Designing a nanobody against a PIN domain-containing protein

The starting design is a 117-residue nanobody, and its target is a PIN domain-containing protein from Bacteroidota, possibly just one domain of it.

Target sequence: MDRIFVDTDVIIDLLIDRKPFSDQAAIILSLSEYGNFKVYVSALTFANCYYILRKFSSHQKVISKLVQLSQIVEIMNVTKESILYSLHSSFKDFEDSIQHETAKSDTQIKLLITRNIKDYRKSNLSILSPEDYLKSL

Starting nanobody: QVQLQESGGGLVQPGGSLRLSCAASGSIFSKMLMGWYRQAPGKQRELVAAITVRGETYYADSVKGRFTISRDNAKNTVYLQMNSLKPEDTAVYYCTARRFAEMTRYWGQGTQVTVSS

Predicted complex (target, then binder):
Amino acid sequence: MDRIFVDTDVIIDLLIDRKPFSDQAAIILSLSEYGNFKVYVSALTFANCYYILRKFSSHQKVISKLVQLSQIVEIMNVTKESILYSLHSSFKDFEDSIQHETAKSDTQIKLLITRNIKDYRKSNLSILSPEDYLKSL
Amino acid sequence: QVQLQESGGGLVQPGGSLRLSCAASGSIFSKMLMGWYRQAPGKQRELVAAITVRGETYYADSVKGRFTISRDNAKNTVYLQMNSLKPEDTAVYYCTARRFAEMTRYWGQGTQVTVSS
């Protein structure tokens, strides 16, 4: 079963229903729920989702959503090494560097899904948008 | 809050066609990802086809070119047109509605499709 890393922005699009992007993310997460592949996210994704979702909902409602998300994705550790590497990397966006280093920490992850392909242009991983990934299936 | 009712299943010969319907009750059909899953005896439930709110579709490789999913938001109904049916398509077919923004999912009770000579 393939292991696919999905960046924070794609998960946020899904949880806030940001059209048109949430539609593609919904198909990807549905396919993962039924075993076509497994979606991996960083632990940082959960903190960022909490921060964003709290702008629209109570603590209790946000935690309930994140509990359910944790049952359908695999959560990867963000390590000291990932942070230290990211502090010295050439990535323009510090968070994207952390996402990238987290994905690379599992050698079975070959693909990173993001709307911001250019942010990862230096990566050795395959980098696809949600739309392009779905077209490849 | 949403109830899903499938219809249109039955017994059909190989090469035949069936059209499944799924009528939804409730207030939020137009906001949900709709799909058809199937489960054959002794197998895990698998996604067959899905259609987004905006009409984008997904099909499993095993049914591409033979099955077509569509939705009619005015009738709160999703359809699965199944052509060129094979014995391997024999399963219980379930309608499902999913919305990740509220972390909700609904399942129909299922309709049996049997492809047999």

All structures and outcomes here are computed: they reflect how good an interface is predicted to be, and none has been checked by experiment. Residues are numbered sequentially along each chain, without an antibody numbering scheme.

The nanobody sits against a mostly helical surface. From its CDR3 loop, F100 reaches into a largely hydrophobic patch, M103 lies along the helix carrying target K65, and R98 and R105 both pair with target E33. Binder L33 in CDR1 rests on target A26 and I27, while CDR2 runs alongside target P20, D23, Q24, I27 and L31. The framework joins in, with binder Y37 and W107 against target Y34.

Each mutant is made from, and compared with, the best design so far, called the reference.

1. The change is Y58→R in CDR2, where the tyrosine lies against target I27, L31 and L137. It is expected to lower affinity sharply, and is dropped. The nanobody shifts on the target, and the arginine ends up against target Y34, hydrogen bonding to its backbone. A charged side chain is probably a poor cover for the hydrophobic patch the ring occupied.

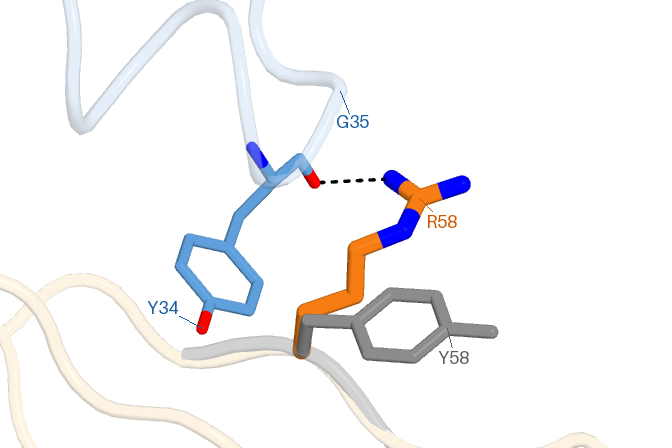
Y58→R near target Y34 and G35, with the old binder laid onto the new pose; the old side chain is gray, the new one orange and target residues blue. Throughout, dashed lines are the polar contacts of just the one model drawn; the description keeps to bonds found in a majority of the models.

2. This mutant pairs M32→F in CDR1 with T52→S in CDR2. The methionine has no lasting target contact, and the threonine touches target D23 and I27. The call for the pair is that predicted binding is up, and both enter the reference. F32 also lacks a steady contact, S52 touches only target D23, and binder E56 now rests against target Q24. These small differences do not show which change helps.

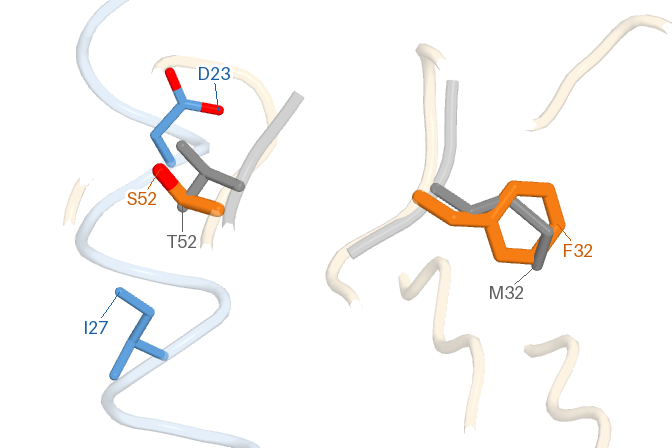
T52→S and M32→F, with target D23 and I27.

3. S52→H and R98→H replace the serine beside target D23 and an arginine salt-bridged to target E33. Together they make predicted binding much weaker, and neither is kept. The nanobody can no longer be placed reliably. Histidine may crowd position 52, and at 98 it is probably too short and too weakly charged to replace arginine, but the effects cannot be separated.

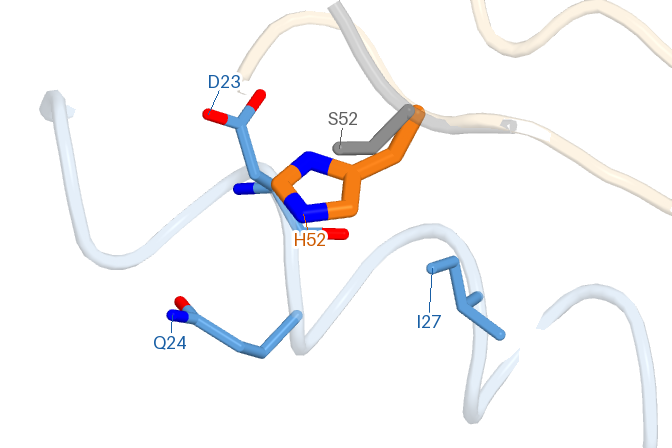
S52→H laid onto the earlier pose, with target D23, Q24 and I27.

4. S52→T restores threonine beside target D23, while R105→G removes a side chain that salt-bridges target E33 and hydrogen bonds to target Y34. Modeling suggests that the binder loses a great deal of affinity, so the reference stands. No dependable pose emerges. Since the starting design docks with threonine at 52, the glycine is the likelier cause, though it is not tested alone.

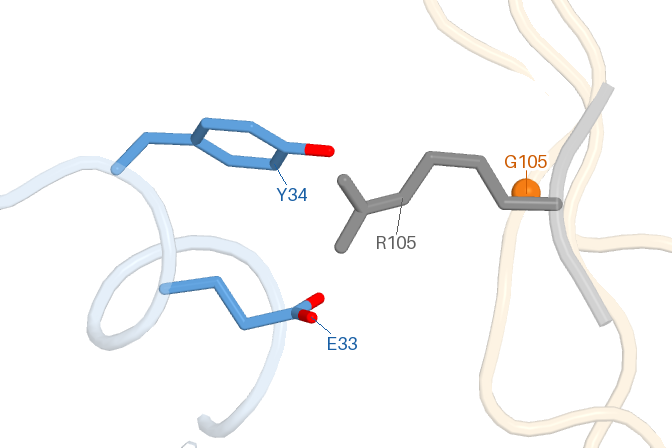
R105→G laid onto the earlier pose, with target E33 and Y34.

5. Y58→D puts aspartate in place of the ring covering target I27, L31 and L137. This leaves the binder's predicted hold far looser than that of the reference, which stays. The mutant finds no convincing placement. A short, charged side chain would cover little of this greasy surface and would be costly to strip of water.

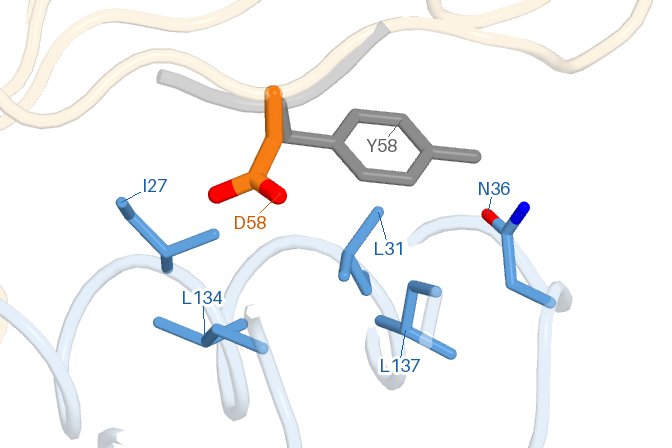
Y58→D laid onto the earlier pose, with target I27, L31, N36, L134 and L137.

6. L33→K alters the CDR1 leucine that rests on target A26 and I27. Under this change, computed binding is far worse, and the leucine stays. How the mutant would sit is uncertain. Both target neighbors are nonpolar, so the lysine would probably have to bury its charge without a partner.

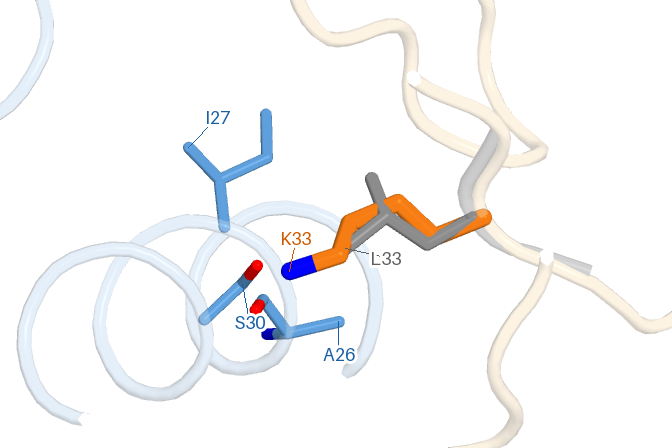
L33→K laid onto the earlier pose, with target A26, I27 and S30.

7. R99→F replaces a CDR3 arginine that lies against target D17 and forms a salt bridge with it. The change is expected to raise affinity, and it joins the reference. The phenylalanine still touches D17, without the charge pairing, so the contacts do not explain the gain. One possibility is that the bridge is worth little in water and a less flexible side chain suits the loop.

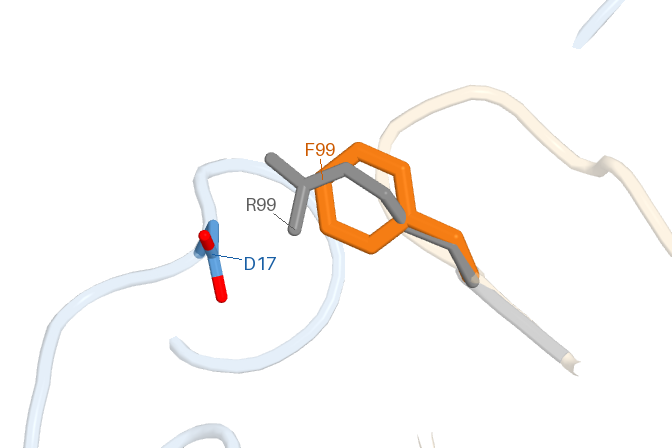
R99→F beside target D17.

8. F29→S changes a CDR1 residue that makes no consistent contact with the target. The prediction here is that binding is about flat, and the reference keeps F29. The serine does not engage the target either, although binder Y58 picks up a contact with target I27. This position seems to contribute little to the interface.

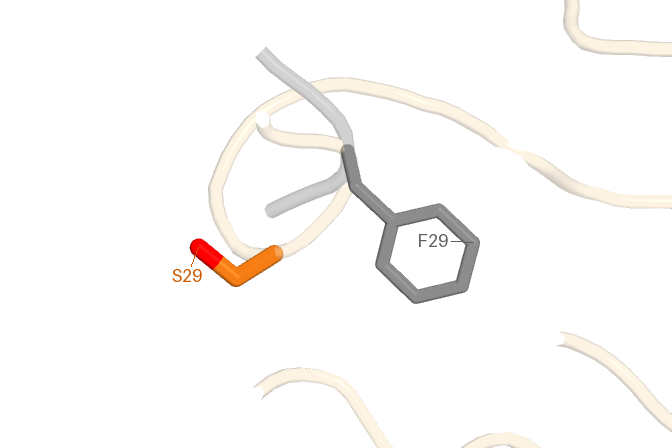
F29→S with the old binder laid onto the new pose, and no target residue near enough to draw.

9. R54→D reverses the charge of a CDR2 residue that touches target P20 and salt-bridges target D23. It makes modeled binding weaker and is set aside. The aspartate puts its negative charge close to D23, so attraction plausibly turns into repulsion. Farther away, binder F100 loses touch with target S30, and binder R105 loses its hydrogen bond to target Y34.

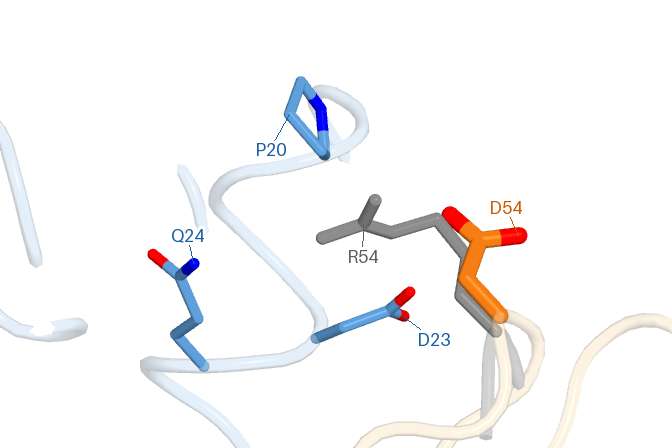
R54→D with target P20, D23 and Q24.

10. A101→I enlarges a CDR3 residue whose backbone hydrogen bonds to target K65. Modeling points to a large loss of affinity, so alanine remains. The backbone bond survives and the isoleucine reaches target D17, but binder F99 loses D17 and binder F100 loses target I72. The added bulk seems to disturb its neighbors in the loop.

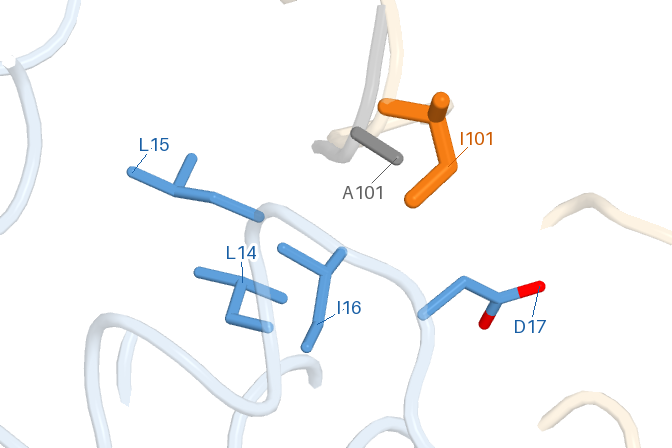
A101→I with target L14, L15, I16 and D17.

11. F100→Y adds a hydroxyl to the ring nestled among target L14, A26, L29, S30, E33 and I72. It leaves the predicted hold about as it was, and the reference keeps phenylalanine. Tyrosine retains most of the packing and adds hydrogen bonds to target E33 and the backbone of target L29 and S30. Those bonds may only repay the cost of taking the hydroxyl out of water.

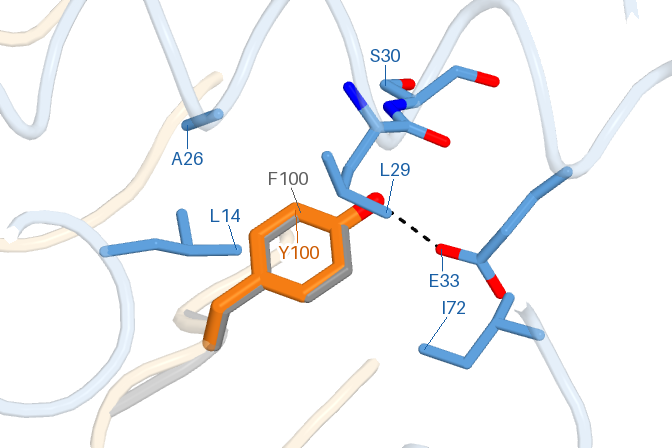
F100→Y among target L14, A26, L29, S30, E33 and I72.

12. F100→I puts a branched aliphatic side chain at the same site, where the ring spans target L14, L29 and I72. Under this change, binding is predicted to be much worse, and the ring stays. No reliable pose is found. With tyrosine tolerated and isoleucine not, the site appears to need the size and flat shape of an aromatic ring as well as a nonpolar surface.

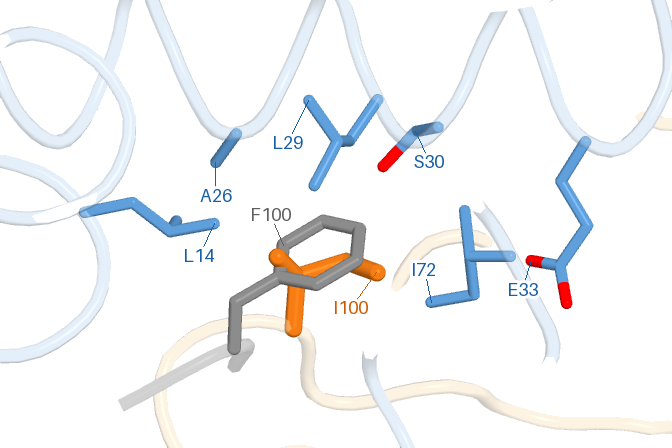
F100→I with target L14, A26, L29, S30, E33 and I72.

13. E56→D shortens a CDR2 residue that touches and hydrogen bonds to target Q24, close to the like charge of target D23. This is expected to leave affinity roughly intact, and it is not carried forward. The aspartate loses Q24 and remains near D23, which suggests that the Q24 contact adds little.

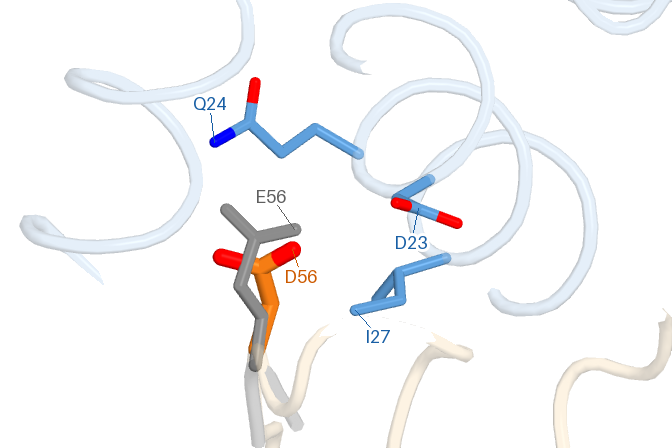
E56→D with target D23, Q24 and I27.

14. M103→I changes the CDR3 methionine lying along target K65, Q68 and L69. The computed call is that binding is far down, so methionine is retained. The mutant has no trustworthy pose to inspect. A long, flexible chain can probably follow this helix in a way that a shorter one, branched next to the backbone, cannot.

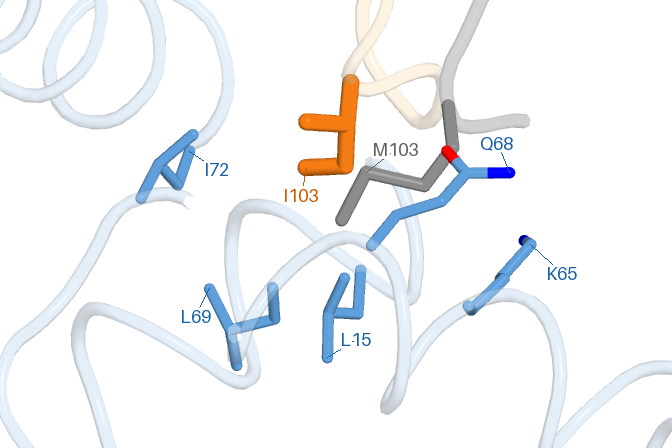
M103→I with target L15, K65, Q68, L69 and I72.

15. R98→D swaps one of the arginines paired with target E33 for an acid. This makes predicted binding far weaker, and the reference is unchanged. The nanobody settles into no clear position. Both mutants that replace R98 fare this way, consistent with E33 needing a positive partner here.

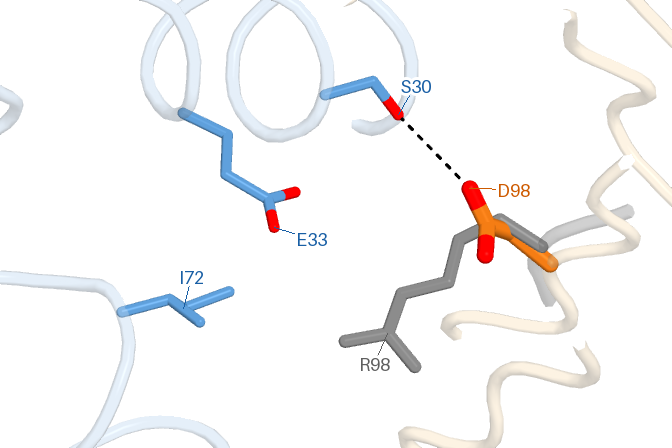
R98→D with target S30, E33 and I72.

16. Y58→R returns, now in a reference carrying F32, S52 and F99, where the tyrosine touches target L31 and L137. Modeling suggests that the binder again loses much of its affinity, and the change is discarded. The arginine lies against target I27 and gives up both leucines. As before, the likely cost is leaving that hydrophobic patch uncovered.

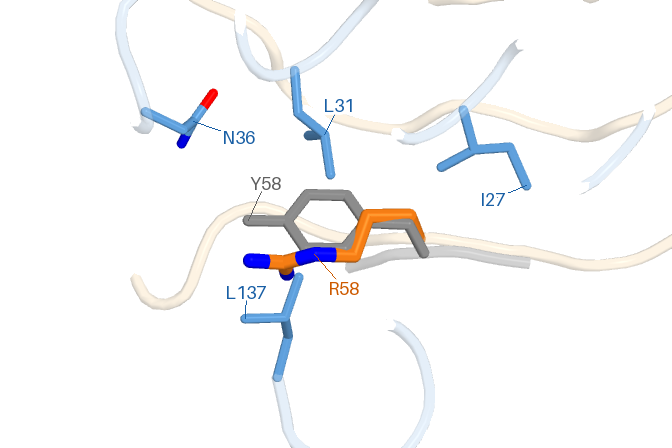
Y58→R with target I27, L31, N36 and L137.

17. F99→I and F100→A replace neighboring CDR3 rings, the first against target D17 and the second in the patch around target L14, L29 and I72. They leave the modeled hold far looser, and neither is adopted. I99 only grazes D17, A100 meets target S22 instead of the patch, and the CDR2 contacts rearrange. Losing the ring at 100 is the likelier cause, given mutant 12, but I99 may contribute.

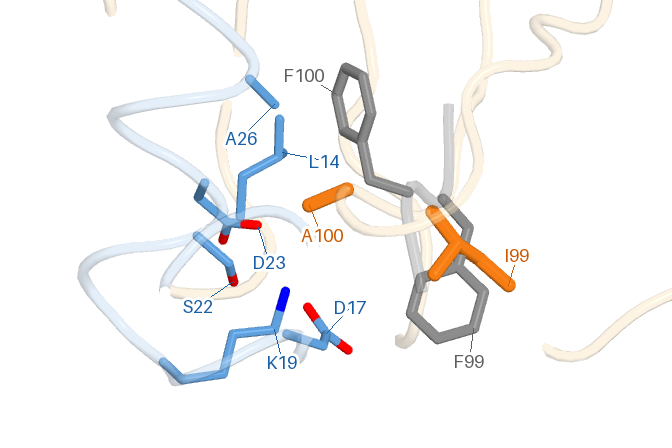
F100→A and F99→I, with the old binder laid onto the new pose, beside target L14, D17, K19, S22, D23 and A26.

18. Y58→W enlarges the ring lying on target L31 and L137. Under this change, predicted binding is better, and the mutant becomes the reference. Tryptophan keeps both leucines and also reaches target N36. Elsewhere, binder S52 gains target I27, while binder R105 loses its hydrogen bond to target Y34. A broader aromatic face probably covers the patch more fully, which fits the poor showing of arginine and aspartate here.

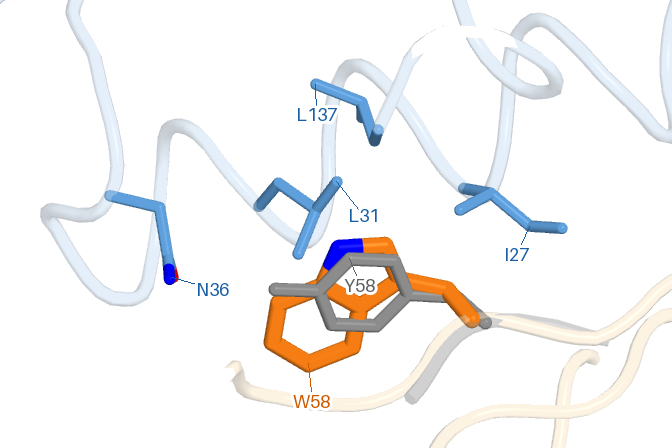
Y58→W with target I27, L31, N36 and L137.

The best design overall is mutant 18, which carries M32→F, T52→S, Y58→W and R99→F. It is predicted to bind far better than the starting nanobody, and its interface is modeled with confidence.

Final nanobody: QVQLQESGGGLVQPGGSLRLSCAASGSIFSKFLMGWYRQAPGKQRELVAAISVRGETWYADSVKGRFTISRDNAKNTVYLQMNSLKPEDTAVYYCTARFFAEMTRYWGQGTQVTVSS

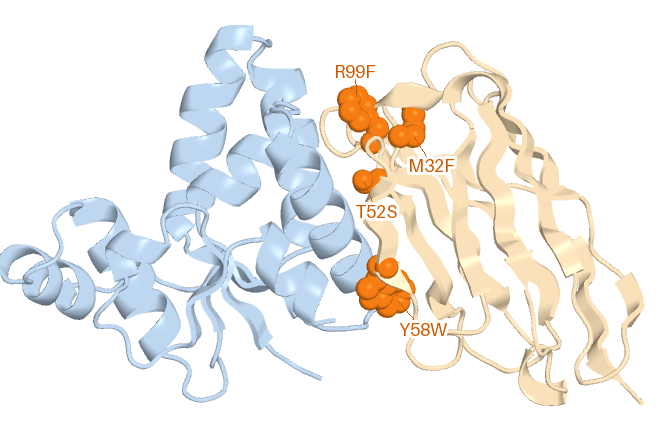
The whole final complex, with the target pale blue, the binder pale orange and the side chains that differ from the start as orange spheres.

So what does this target want from a binder? The predictions favor well-fitted nonpolar side chains at four binder positions. Position 100 needs an aromatic ring, phenylalanine or tyrosine, for the patch around target L14, L29 and I72. Position 58 needs another, preferably tryptophan, over target L31 and L137. Leucine suits position 33 against target A26 and I27, and methionine suits 103 along target K65, Q68 and L69.

Around these, the predictions favor arginines facing the target's acids: binder R54 at target D23, and binder R98 and probably R105 at target E33. Target D17 is the exception, where phenylalanine at binder position 99 does better than a salt-bridging arginine. Binder F32 and S52 are favored as a pair, with their separate roles unknown, while positions 29 and 56 tolerate the one change tried at each.

The same predictions argue against charge at binder positions 33 and 58, acids at 54 and 98, and a bulky residue in place of A101. They also warn against treating hydrophobic side chains as interchangeable, since isoleucine stands in for neither F100 nor M103.